Target: a two-component response regulator from Bacillota, possibly a single domain of it: MNRLAYKNRSEVGFIDFDKIIFIEKLQNKTIIHTKNNEIEIHSSLNSVYDKLDKEIFIRTHRSYIVNINHIKKIIPWGQKTYRIIFKGIDEDALFSYERYKDFKDKVCQF

Starting nanobody (numbered sequentially along the chain): QVQLVESGGGLVQPGRSLRLSCAASGYTISGSASAWYRQAPGKQRELVASIIDADEINYADSVKGRFTISRDNGKNTVYLQMNSLKPEDTAVYYCNVRLGRYWGQGTQVTVSS

Predicted starting complex, target first:
């Protein structure tokens, strides 16, 4: 199934994986970012990650889960972190240094 | 409405120190990334330092060992302690929170021999 089931104060909902750009932990809340809106959900970032297709989604940082199909570019941000720029939205995510090395070793052909 | 107000800039002699402050209102800075950038005349804005949480801090090579980023969540304020200032540190310094989303107006730092 290519959908994430979620629950928050307002609803129980379903969202297609391809509509999810990234998911973040922000101020003890878990927030799903789409092209059109942000959805706060009750699940933890770890719990959400367990439900996601790992061929599409990567835990890029302890505070971020990213859909690789929405990445526009990844640029250095200081010495220990990379900034992830997405297609079609202004919000960014982070890639930790160690997780970025793992990403390059596993999925990137250079 | 999110506002970031920088202060603490000024004119100083080489080797001296300054402390920049960025007070945020309308947004709680704890739990998200905060950063200082700088822009010298005719140059692109560059990252100086970032703090993501208590244990994830980054510095540009040119300031490492001289500058220290910190924040006080109780005052909702980000700081940049700048020691051993050099003329090449002359720039407008900008506070940034939420990974490039919110910016302050900038504060001028001039290091003049």
């Amino acid at each position: 199934m290519n959908r994430l089931a979620y629950k928050n104060r307002s609803e129980v909902g379903f969202i297609d994986f391809d509509k999810i750009i990234f998911i973040e932990k922000l101020q003890n809340k878990t927030i799903i970012h789409t092209k059109n809106n942000e959805i706060e959900i009750h699940s933890s970032l770890n719990s959400v990650y367990d439900k996601l297709d790992k061929e599409i989604f990567i835990r890029t940082h302890r505070s971020y889960i990213v859909n690789i199909n929405h990445i526009k570019k990844i640029i250095p941000w200081g010495q220990k972190t990379y900034r992830i720029i997405f297609k079609g939205i202004d919000e960014d995510a982070l890639f930790s240094y160690e997780r970025y090395k793992d990403f390059k070793d596993k999925v990137c052909q250079f | 409405q999110v506002q970031l107000v920088e202060s603490g800039g000024g004119l100083v002699q080489p080797g001296r120190s300054l402390r920049l402050s960025c007070a945020a209102s309308g947004y709680t800075i704890s739990g998200s990334a905060s950063a200082w950038y700088r822009q010298a005349p005719g140059k692109q804005r560059e990252l100086v330092a970032s703090i993501i949480d208590a244990d994830e801090i980054n510095y540009a090579d040119s300031v490492k060992g001289r500058f220290t980023i910190s924040r006080d969540n109780g005052k909702n304020t980000v700081y940049l302690q700048m020691n051993s200032l050099k003329p090449e540190d002359t720039a407008v310094y900008y506070c940034n929170v939420r990974l490039g989303r919110y910016w302050g107006q900038g504060t001028q730092v001039t290091v003049s021999s």

All structures and effects described here are model predictions, and none has been checked in the laboratory.

## Variant 1

Q: In the nanobody, S to E at position 50 and Y to V at position 59: good idea or bad idea for binding?

A: Bad idea; predicted binding drops. In the starting design, CDR2's S50 lies against the target's W77, and Y59 grazes its Q79. The variant cannot be placed reliably. A charged glutamate may suit the tryptophan surface poorly, but either swap could be responsible. The starting design remains the current lead.

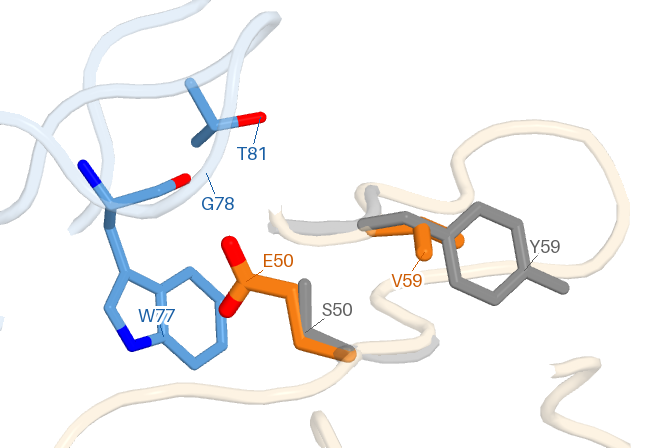
S to E at position 50 and Y to V at position 59, overlaid on the earlier pose near W77, G78 and T81, with old side chains gray, new ones orange and target residues blue. These views use one predicted model apiece and draw its polar contacts as dashes; the description keeps to bonds found in a majority of the models.

## Variant 2

Q: Do R to F at position 98 and L to H at position 99 impair binding?

A: Yes, predicted binding is impaired. In CDR3, R98 forms a salt bridge with the target's E24, while L99 nestles among the target's W77, D92, A93 and L94. No dependable pose emerges for the variant. Phenylalanine offers glutamate neither charge nor a hydrogen bond, and histidine may fit leucine's place badly. Neither swap is kept.

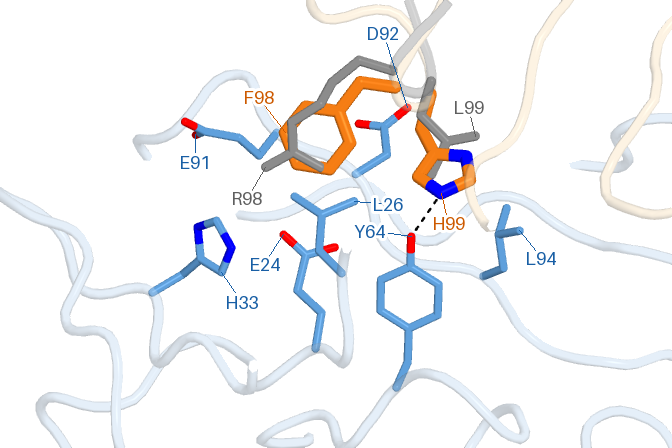
R to F at position 98 and L to H at position 99, with target residues including E24, D92 and L94.

## Variant 3

Q: N to D at position 58 and R to K at position 101: keep or toss?

A: Keep; predicted binding improves. CDR2's N58 touches the target's G78 and K80 and hydrogen bonds to T81 and the K80 backbone. D58 gives up the T81 bond but lies along G78, Q79 and K80, bonding to the Q79 and K80 backbone. A carboxylate is well suited to accepting such bonds from a loop. In CDR3, K101 preserves arginine's salt bridge to the target's E91. The pair shares the credit, and this becomes the current lead.

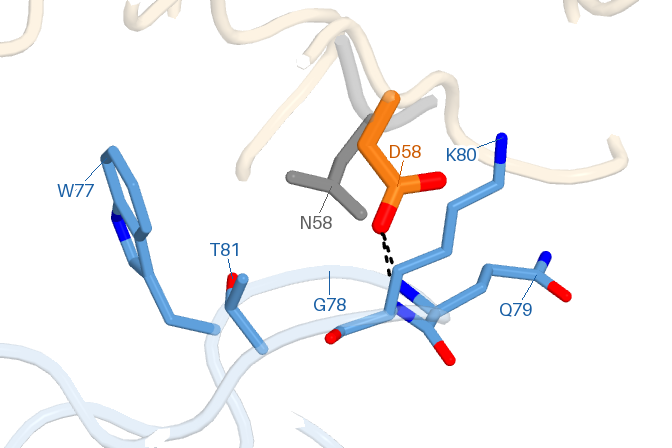
N to D at position 58, beside the target's G78, Q79, K80 and T81.

## Variant 4

Q: A to L at position 33 and K to R at position 101: good idea or bad idea?

A: Bad idea; predicted binding drops sharply. CDR1's A33 sits against the target's W77, and K101 pairs with the target's E91. The variant's position is too uncertain to read new contacts. Leucine may crowd the tryptophan, though the arginine could also contribute. The current lead stands.

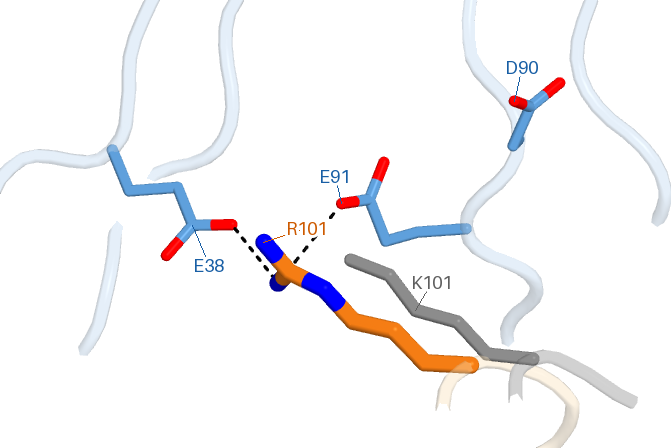
K to R at position 101, near the target's E38, D90 and E91.

## Variant 5

Q: Do R to Y at position 98 and L to N at position 99 impair binding?

A: No; predicted binding is left about intact. Y98 replaces the salt bridge to the target's E24 with a hydrogen bond and leans on E91. N99 loses leucine's contact with the target's W77 and A93, keeps L94, and makes hydrogen bonds with Y64, R83 and the D92 backbone. The binder's A35 gains contact with the target's W77, while its E56 stops resting against H61. The new polar bonds plausibly offset the losses. The current lead is unchanged.

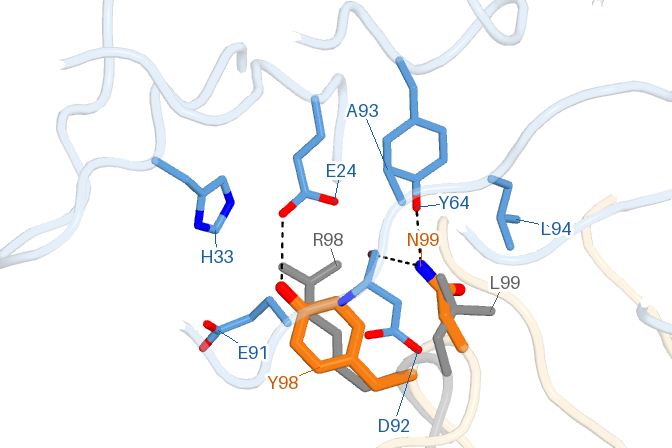
R to Y at position 98 and L to N at position 99, with the target's E24, Y64, E91, D92 and L94.

## Variant 6

Q: D to G at position 53 and R to V at position 98: keep or toss?

A: Toss; predicted binding is much worse. CDR2's D53 pairs with the target's R62, and R98 with the target's E24. Neither glycine nor valine can form a salt bridge, and no trustworthy pose is found. Losing both charge pairs is a likely cause, though their shares are unknown.

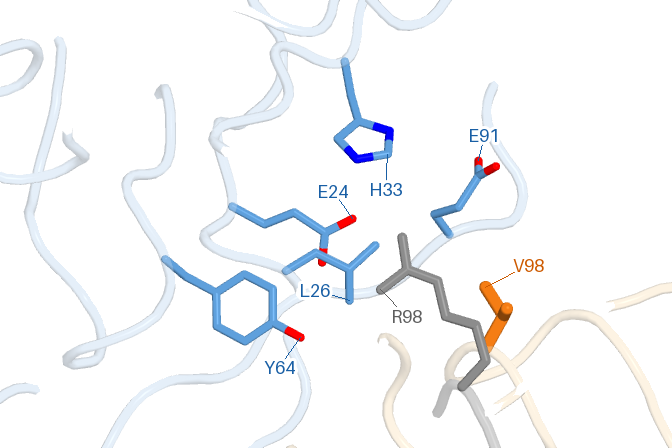
R to V at position 98, near the target's E24, L26 and E91.

## Variant 7

Q: S to L at position 50: good idea or bad idea?

A: Neither, really. Predicted binding holds steady. Leucine rests against the target's W77 just as serine does. There seems to be room for a larger uncharged side chain, but it finds no new partner. The current lead keeps S50.

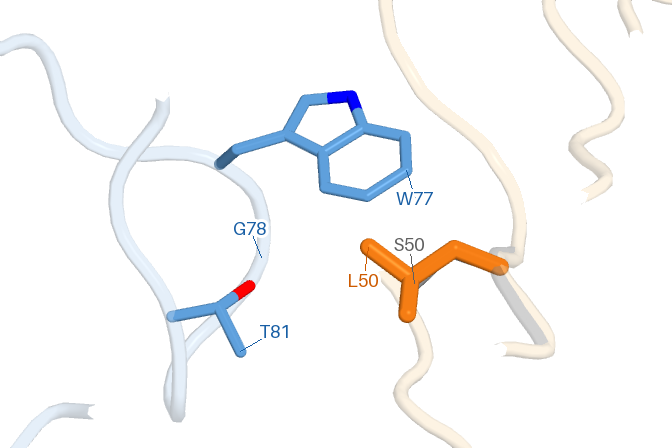
S to L at position 50, beside the target's W77, G78 and T81.

## Variant 8

Q: Do T to N at position 28 and E to K at position 56 impair binding?

A: Yes, binding is predicted to suffer. In CDR1, N28 retains threonine's contact and backbone hydrogen bond with the target's Q27. CDR2's E56 touches and hydrogen bonds to the target's H61 and forms a salt bridge with R62, whereas K56 finds no lasting partner. The binder's D55 also loses its bridge to the target's R62, and D58 its hold on K80. Charge reversal beside an arginine is the likelier culprit. Both swaps are dropped.

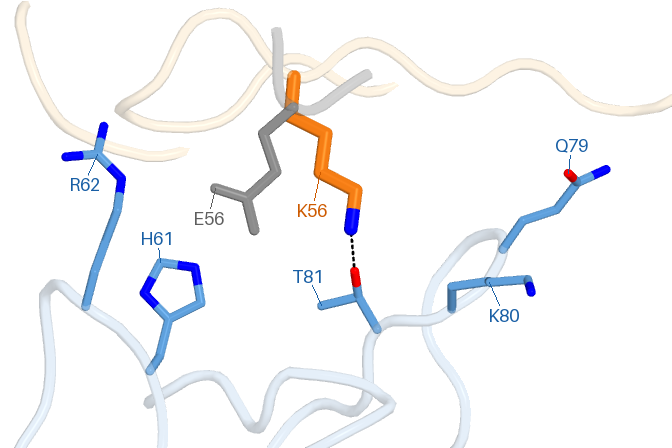
E to K at position 56, near the target's H61, R62 and K80.

## Variant 9

Q: G to T at position 31 and D to N at position 55: keep or toss?

A: Toss; predicted binding worsens greatly. CDR1's G31 only skims the target's K25, L26 and Q27. T31 presses against Q27, but the binder's T28 loses its backbone bond to that residue. In CDR2, neutral N55 gives up aspartate's salt bridge to the target's R62. A displaced CDR1, the lost charge or both could explain the drop.

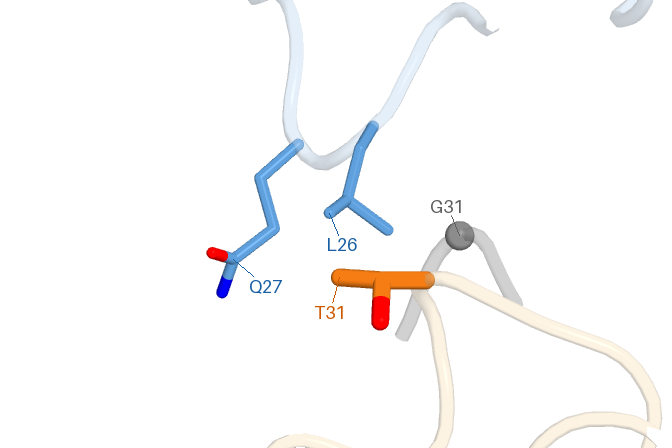
G to T at position 31, beside the target's L26 and Q27.

## Variant 10

Q: K to R at position 101 on its own: good idea or bad idea?

A: Bad idea; modelled binding drops. Arginine keeps the salt bridge to the target's E91 and even adds contact with D90, so the contacts do not explain the loss. The result does suggest that lysine contributes to variant 3's gain, and that arginine accounts for only part of variant 4's larger fall. K101 stays.

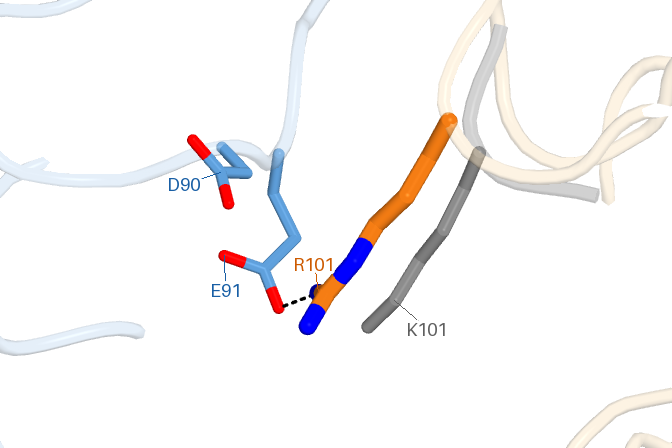
K to R at position 101, beside the target's D90 and E91.

## Variant 11

Q: Does T to I at position 28 impair binding?

A: No; predicted binding is essentially unchanged. I28 keeps the contact and backbone hydrogen bond with the target's Q27, although the binder's D58 no longer rests against the target's K80. A bond made through the backbone plausibly tolerates different side chains. The current lead retains T28.

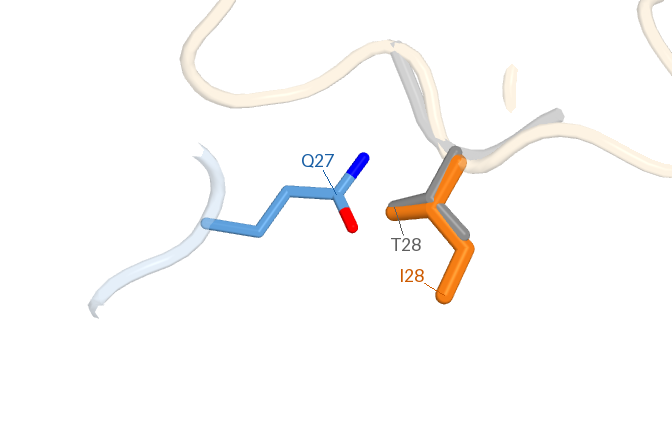
T to I at position 28, beside the target's Q27.

## Variant 12

Q: S to A at position 30 and G to L at position 31: keep or toss?

A: Toss; predicted binding falls a long way. In CDR1, A30 loses serine's faint touch on the target's Q27, while L31 pushes up against L26 and Q27. The binder's T28 loses its backbone bond to the target's Q27, and D58 loosens from K80. As in variant 9, a side chain at position 31 may dislodge the loop, though neither variant tests that swap alone.

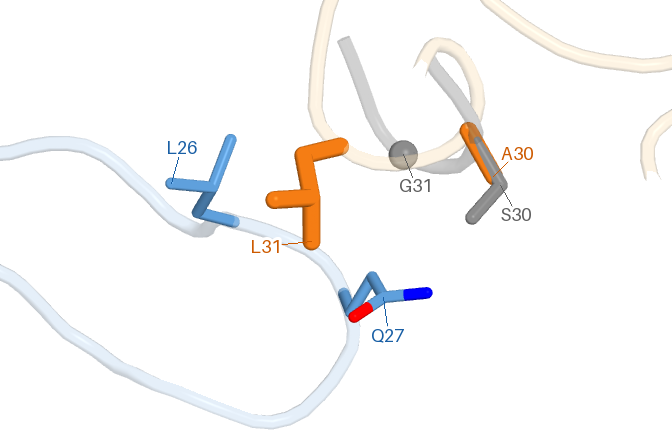
S to A at position 30 and G to L at position 31, with the old binder overlaid on the new pose near the target's L26 and Q27.

## Variant 13

Q: S to N at position 30 and I to F at position 52: good idea or bad idea?

A: Good idea; predicted affinity rises. Where S30 only brushes the target's Q27, N30 makes a backbone hydrogen bond to it. CDR2's I52 touches the target's W77 and L94; F52 leaves W77 and spreads across H61, R62, S63 and L94, a patch that may suit a broad ring. The binder's D55 loses its salt bridge to the target's R62, so that bridge appears dispensable here. Both swaps enter the current lead, with their separate contributions unknown.

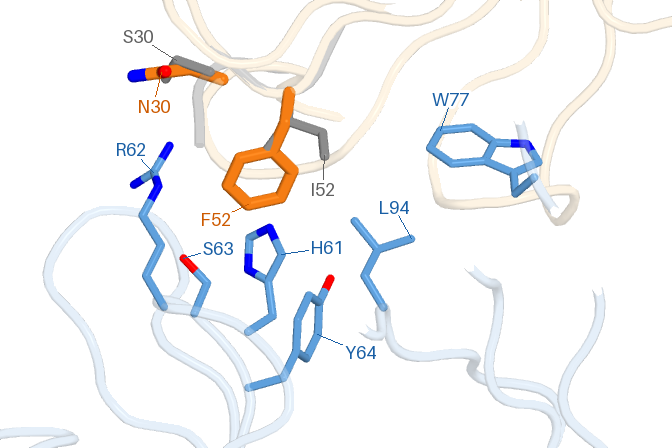
S to N at position 30 and I to F at position 52, with target residues including H61, R62, S63 and L94.

## Variant 14

Q: Does D to L at position 58 impair binding?

A: Yes, predicted binding is badly impaired. D58 follows the target's G78, Q79 and K80 and bonds to the Q79 and K80 backbone. Leucine's side chain cannot hydrogen bond, and it merely grazes W77, G78 and T81. The binder's R98 also loses a salt bridge that it makes to the target's E91 in the current lead. The loop evidently favors a polar partner, so D58 stays.

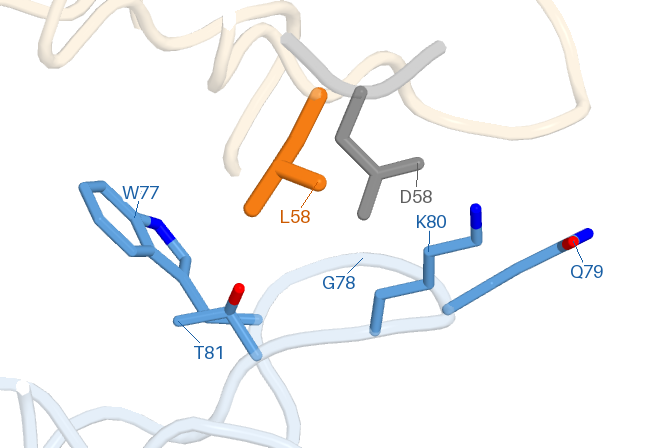
D to L at position 58, beside the target's loop from W77 to T81.

## Variant 15

Q: G to N at position 100: keep or toss?

A: Keep; computed binding improves. CDR3's G100 has no consistent partner, whereas N100 reaches the target's R83. A modest polar side chain seems to fill unused space beside that arginine, with no other contact lost. This is now the current lead.

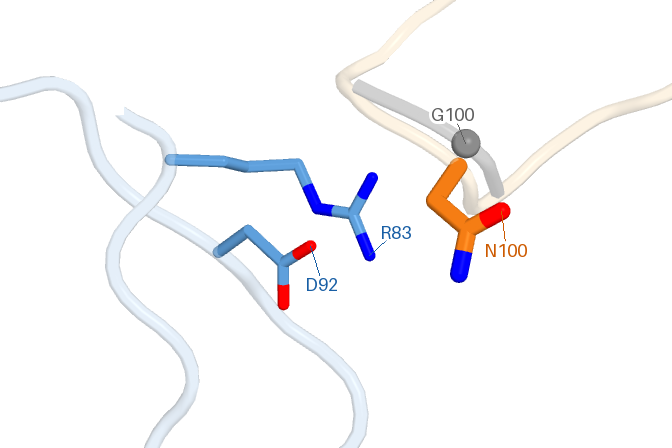
G to N at position 100, near the target's R83 and D92.

## Variant 16

Q: R to G at position 98: good idea or bad idea?

A: Bad idea; predicted binding drops steeply. R98 bridges to the target's E24 and E91, and glycine reaches neither. The binder's L99 gains contact with the target's R83, but K101 sits less snugly against E91. Considering the earlier variants too, this position seems to need a long side chain that can bond to glutamate. R98 is retained.

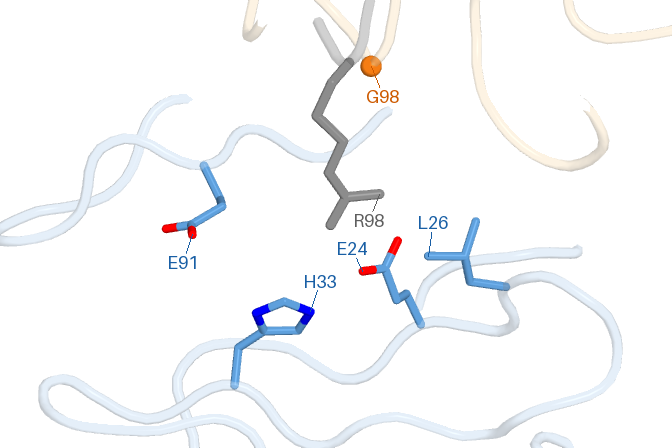
R to G at position 98, near the target's E24 and E91.

## Variant 17

Q: Do S to F at position 32 and K to R at position 101 impair binding?

A: Yes, heavily, according to the prediction. CDR1's S32 lightly touches the target's L26, while F32 lies against L26 and Q27. R101 bridges to the target's E38 as well as E91, though it fits less closely against E91, and the binder's R98 gains contact with the target's L26. However, the binder's T28 loses side contact and N30 its backbone bond with the target's Q27, and F52 slips off S63. Arginine is already unfavorable alone, and the bulky ring probably adds to the cost by shifting CDR1. Neither swap is kept.

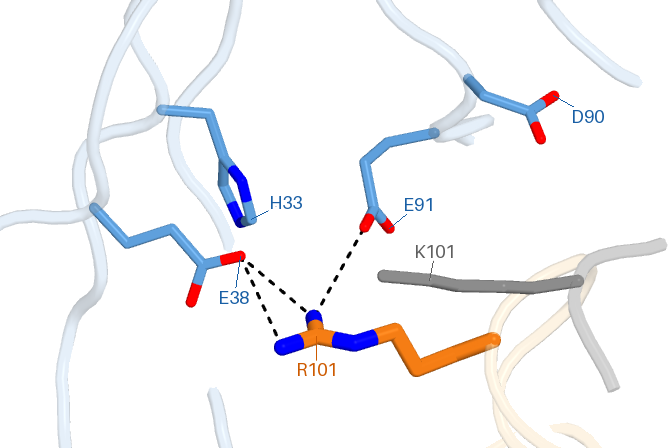
K to R at position 101, with the target's E38, D90 and E91.

## Variant 18

Q: E to L at position 56 and R to Y at position 98: keep or toss?

A: Toss; predicted binding worsens. L56 abandons glutamate's bonds to the target's H61 and R62 and settles against K80 and T81. Y98 trades salt bridges to the target's E24 and E91 for a hydrogen bond to E24 and contact with E24 and L26. The binder's N30 also loses its bond to the target's Q27. Tyrosine is tolerated in variant 5, which casts suspicion on L56, but the surrounding residues differ there.

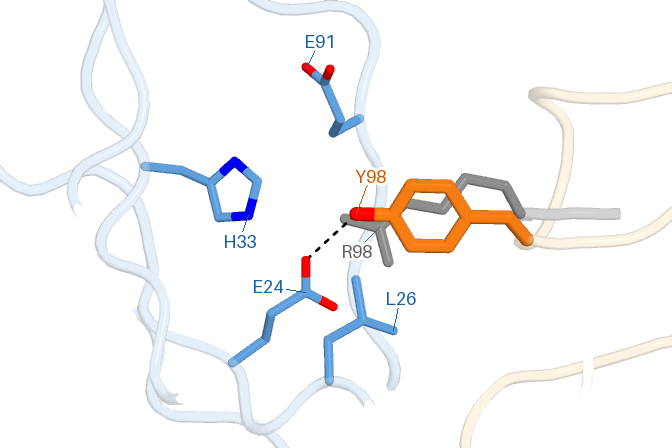
R to Y at position 98, beside the target's E24, L26 and E91.

## Variant 19

Q: A to W at position 35: good idea or bad idea?

A: Bad idea; predicted binding is far weaker. A35, at the end of CDR1, scarcely meets the target's W77, and W35 manages only glancing contact with W77 and L94. The binder's Y37 and L47 gain contact with the target's W77 and G78, respectively, and G31 gains a backbone bond to Q27. But the binder's A33 leaves the target's W77, T28 sits less closely against Q27, and N30 loses its bond there. The large ring appears to rearrange the interface without fitting into it. The current lead stands.

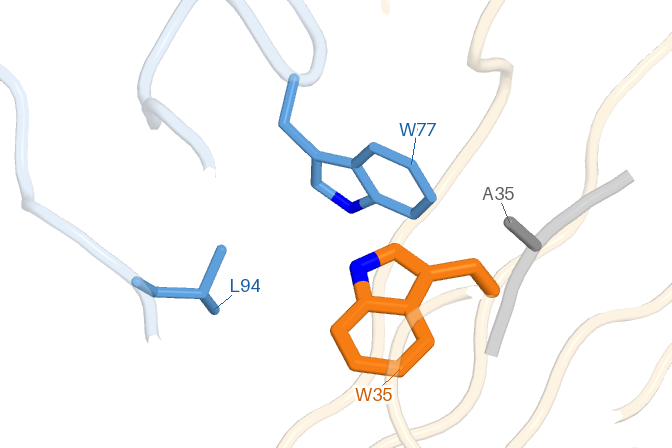
A to W at position 35, near the target's W77 and L94.

## What this target wants

The best design overall is variant 15: QVQLVESGGGLVQPGRSLRLSCAASGYTINGSASAWYRQAPGKQRELVASIFDADEIDYADSVKGRFTISRDNGKNTVYLQMNSLKPEDTAVYYCNVRLNKYWGQGTQVTVSS

It carries S to N at position 30, I to F at position 52, N to D at position 58, G to N at position 100 and R to K at position 101. Its predicted binding is far better than the starting design's, with moderate confidence in the modelled interface.

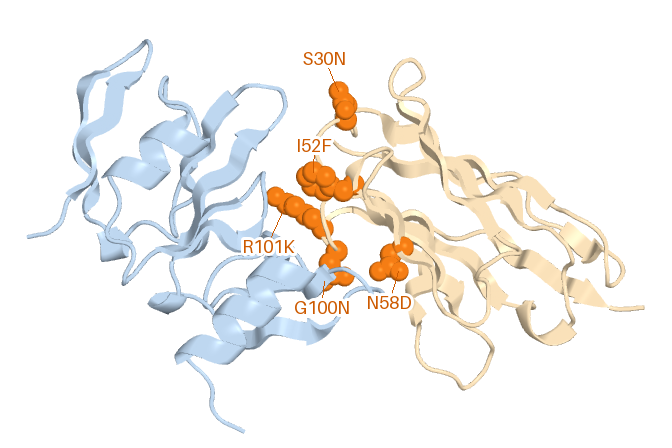
The final complex, with the target pale blue, the binder pale orange and side chains that differ from the start as orange spheres.

The predictions favor a close fit around the target's W77, supplied by the binder's A33, L47, S50 and L99 and a hydrogen bond from framework Y37. Position 50 accepts serine or leucine, and asparagine can serve at 99 alongside Y98. Nearby, the binder's aromatic F52 covers the target's H61, S63 and L94.

Around that center, they favor matched charges and polar partners. The binder's acidic D53 and E56 face the target's R62, while D58 bonds to the backbone of the target's Q79 and K80, and framework D61 to Q79. The binder's R98 serves the target's E24 and E91, lysine outdoes arginine at 101 beside E91, and N100 meets the target's R83. The binder's T28 and N30 hold the target's Q27 through backbone bonds, with some freedom of side chain at 28.

The clearest things to avoid are tryptophan at binder position 35, leucine in place of the polar residue at 58, glycine at 98 and arginine at 101. Paired swaps also caution against added bulk at 31, 32 and 33, glutamate at 50, and losing the acid at 53 or 56. Extra contact in CDR1 is predicted to be a poor trade when the existing bonds to the target's Q27 give way.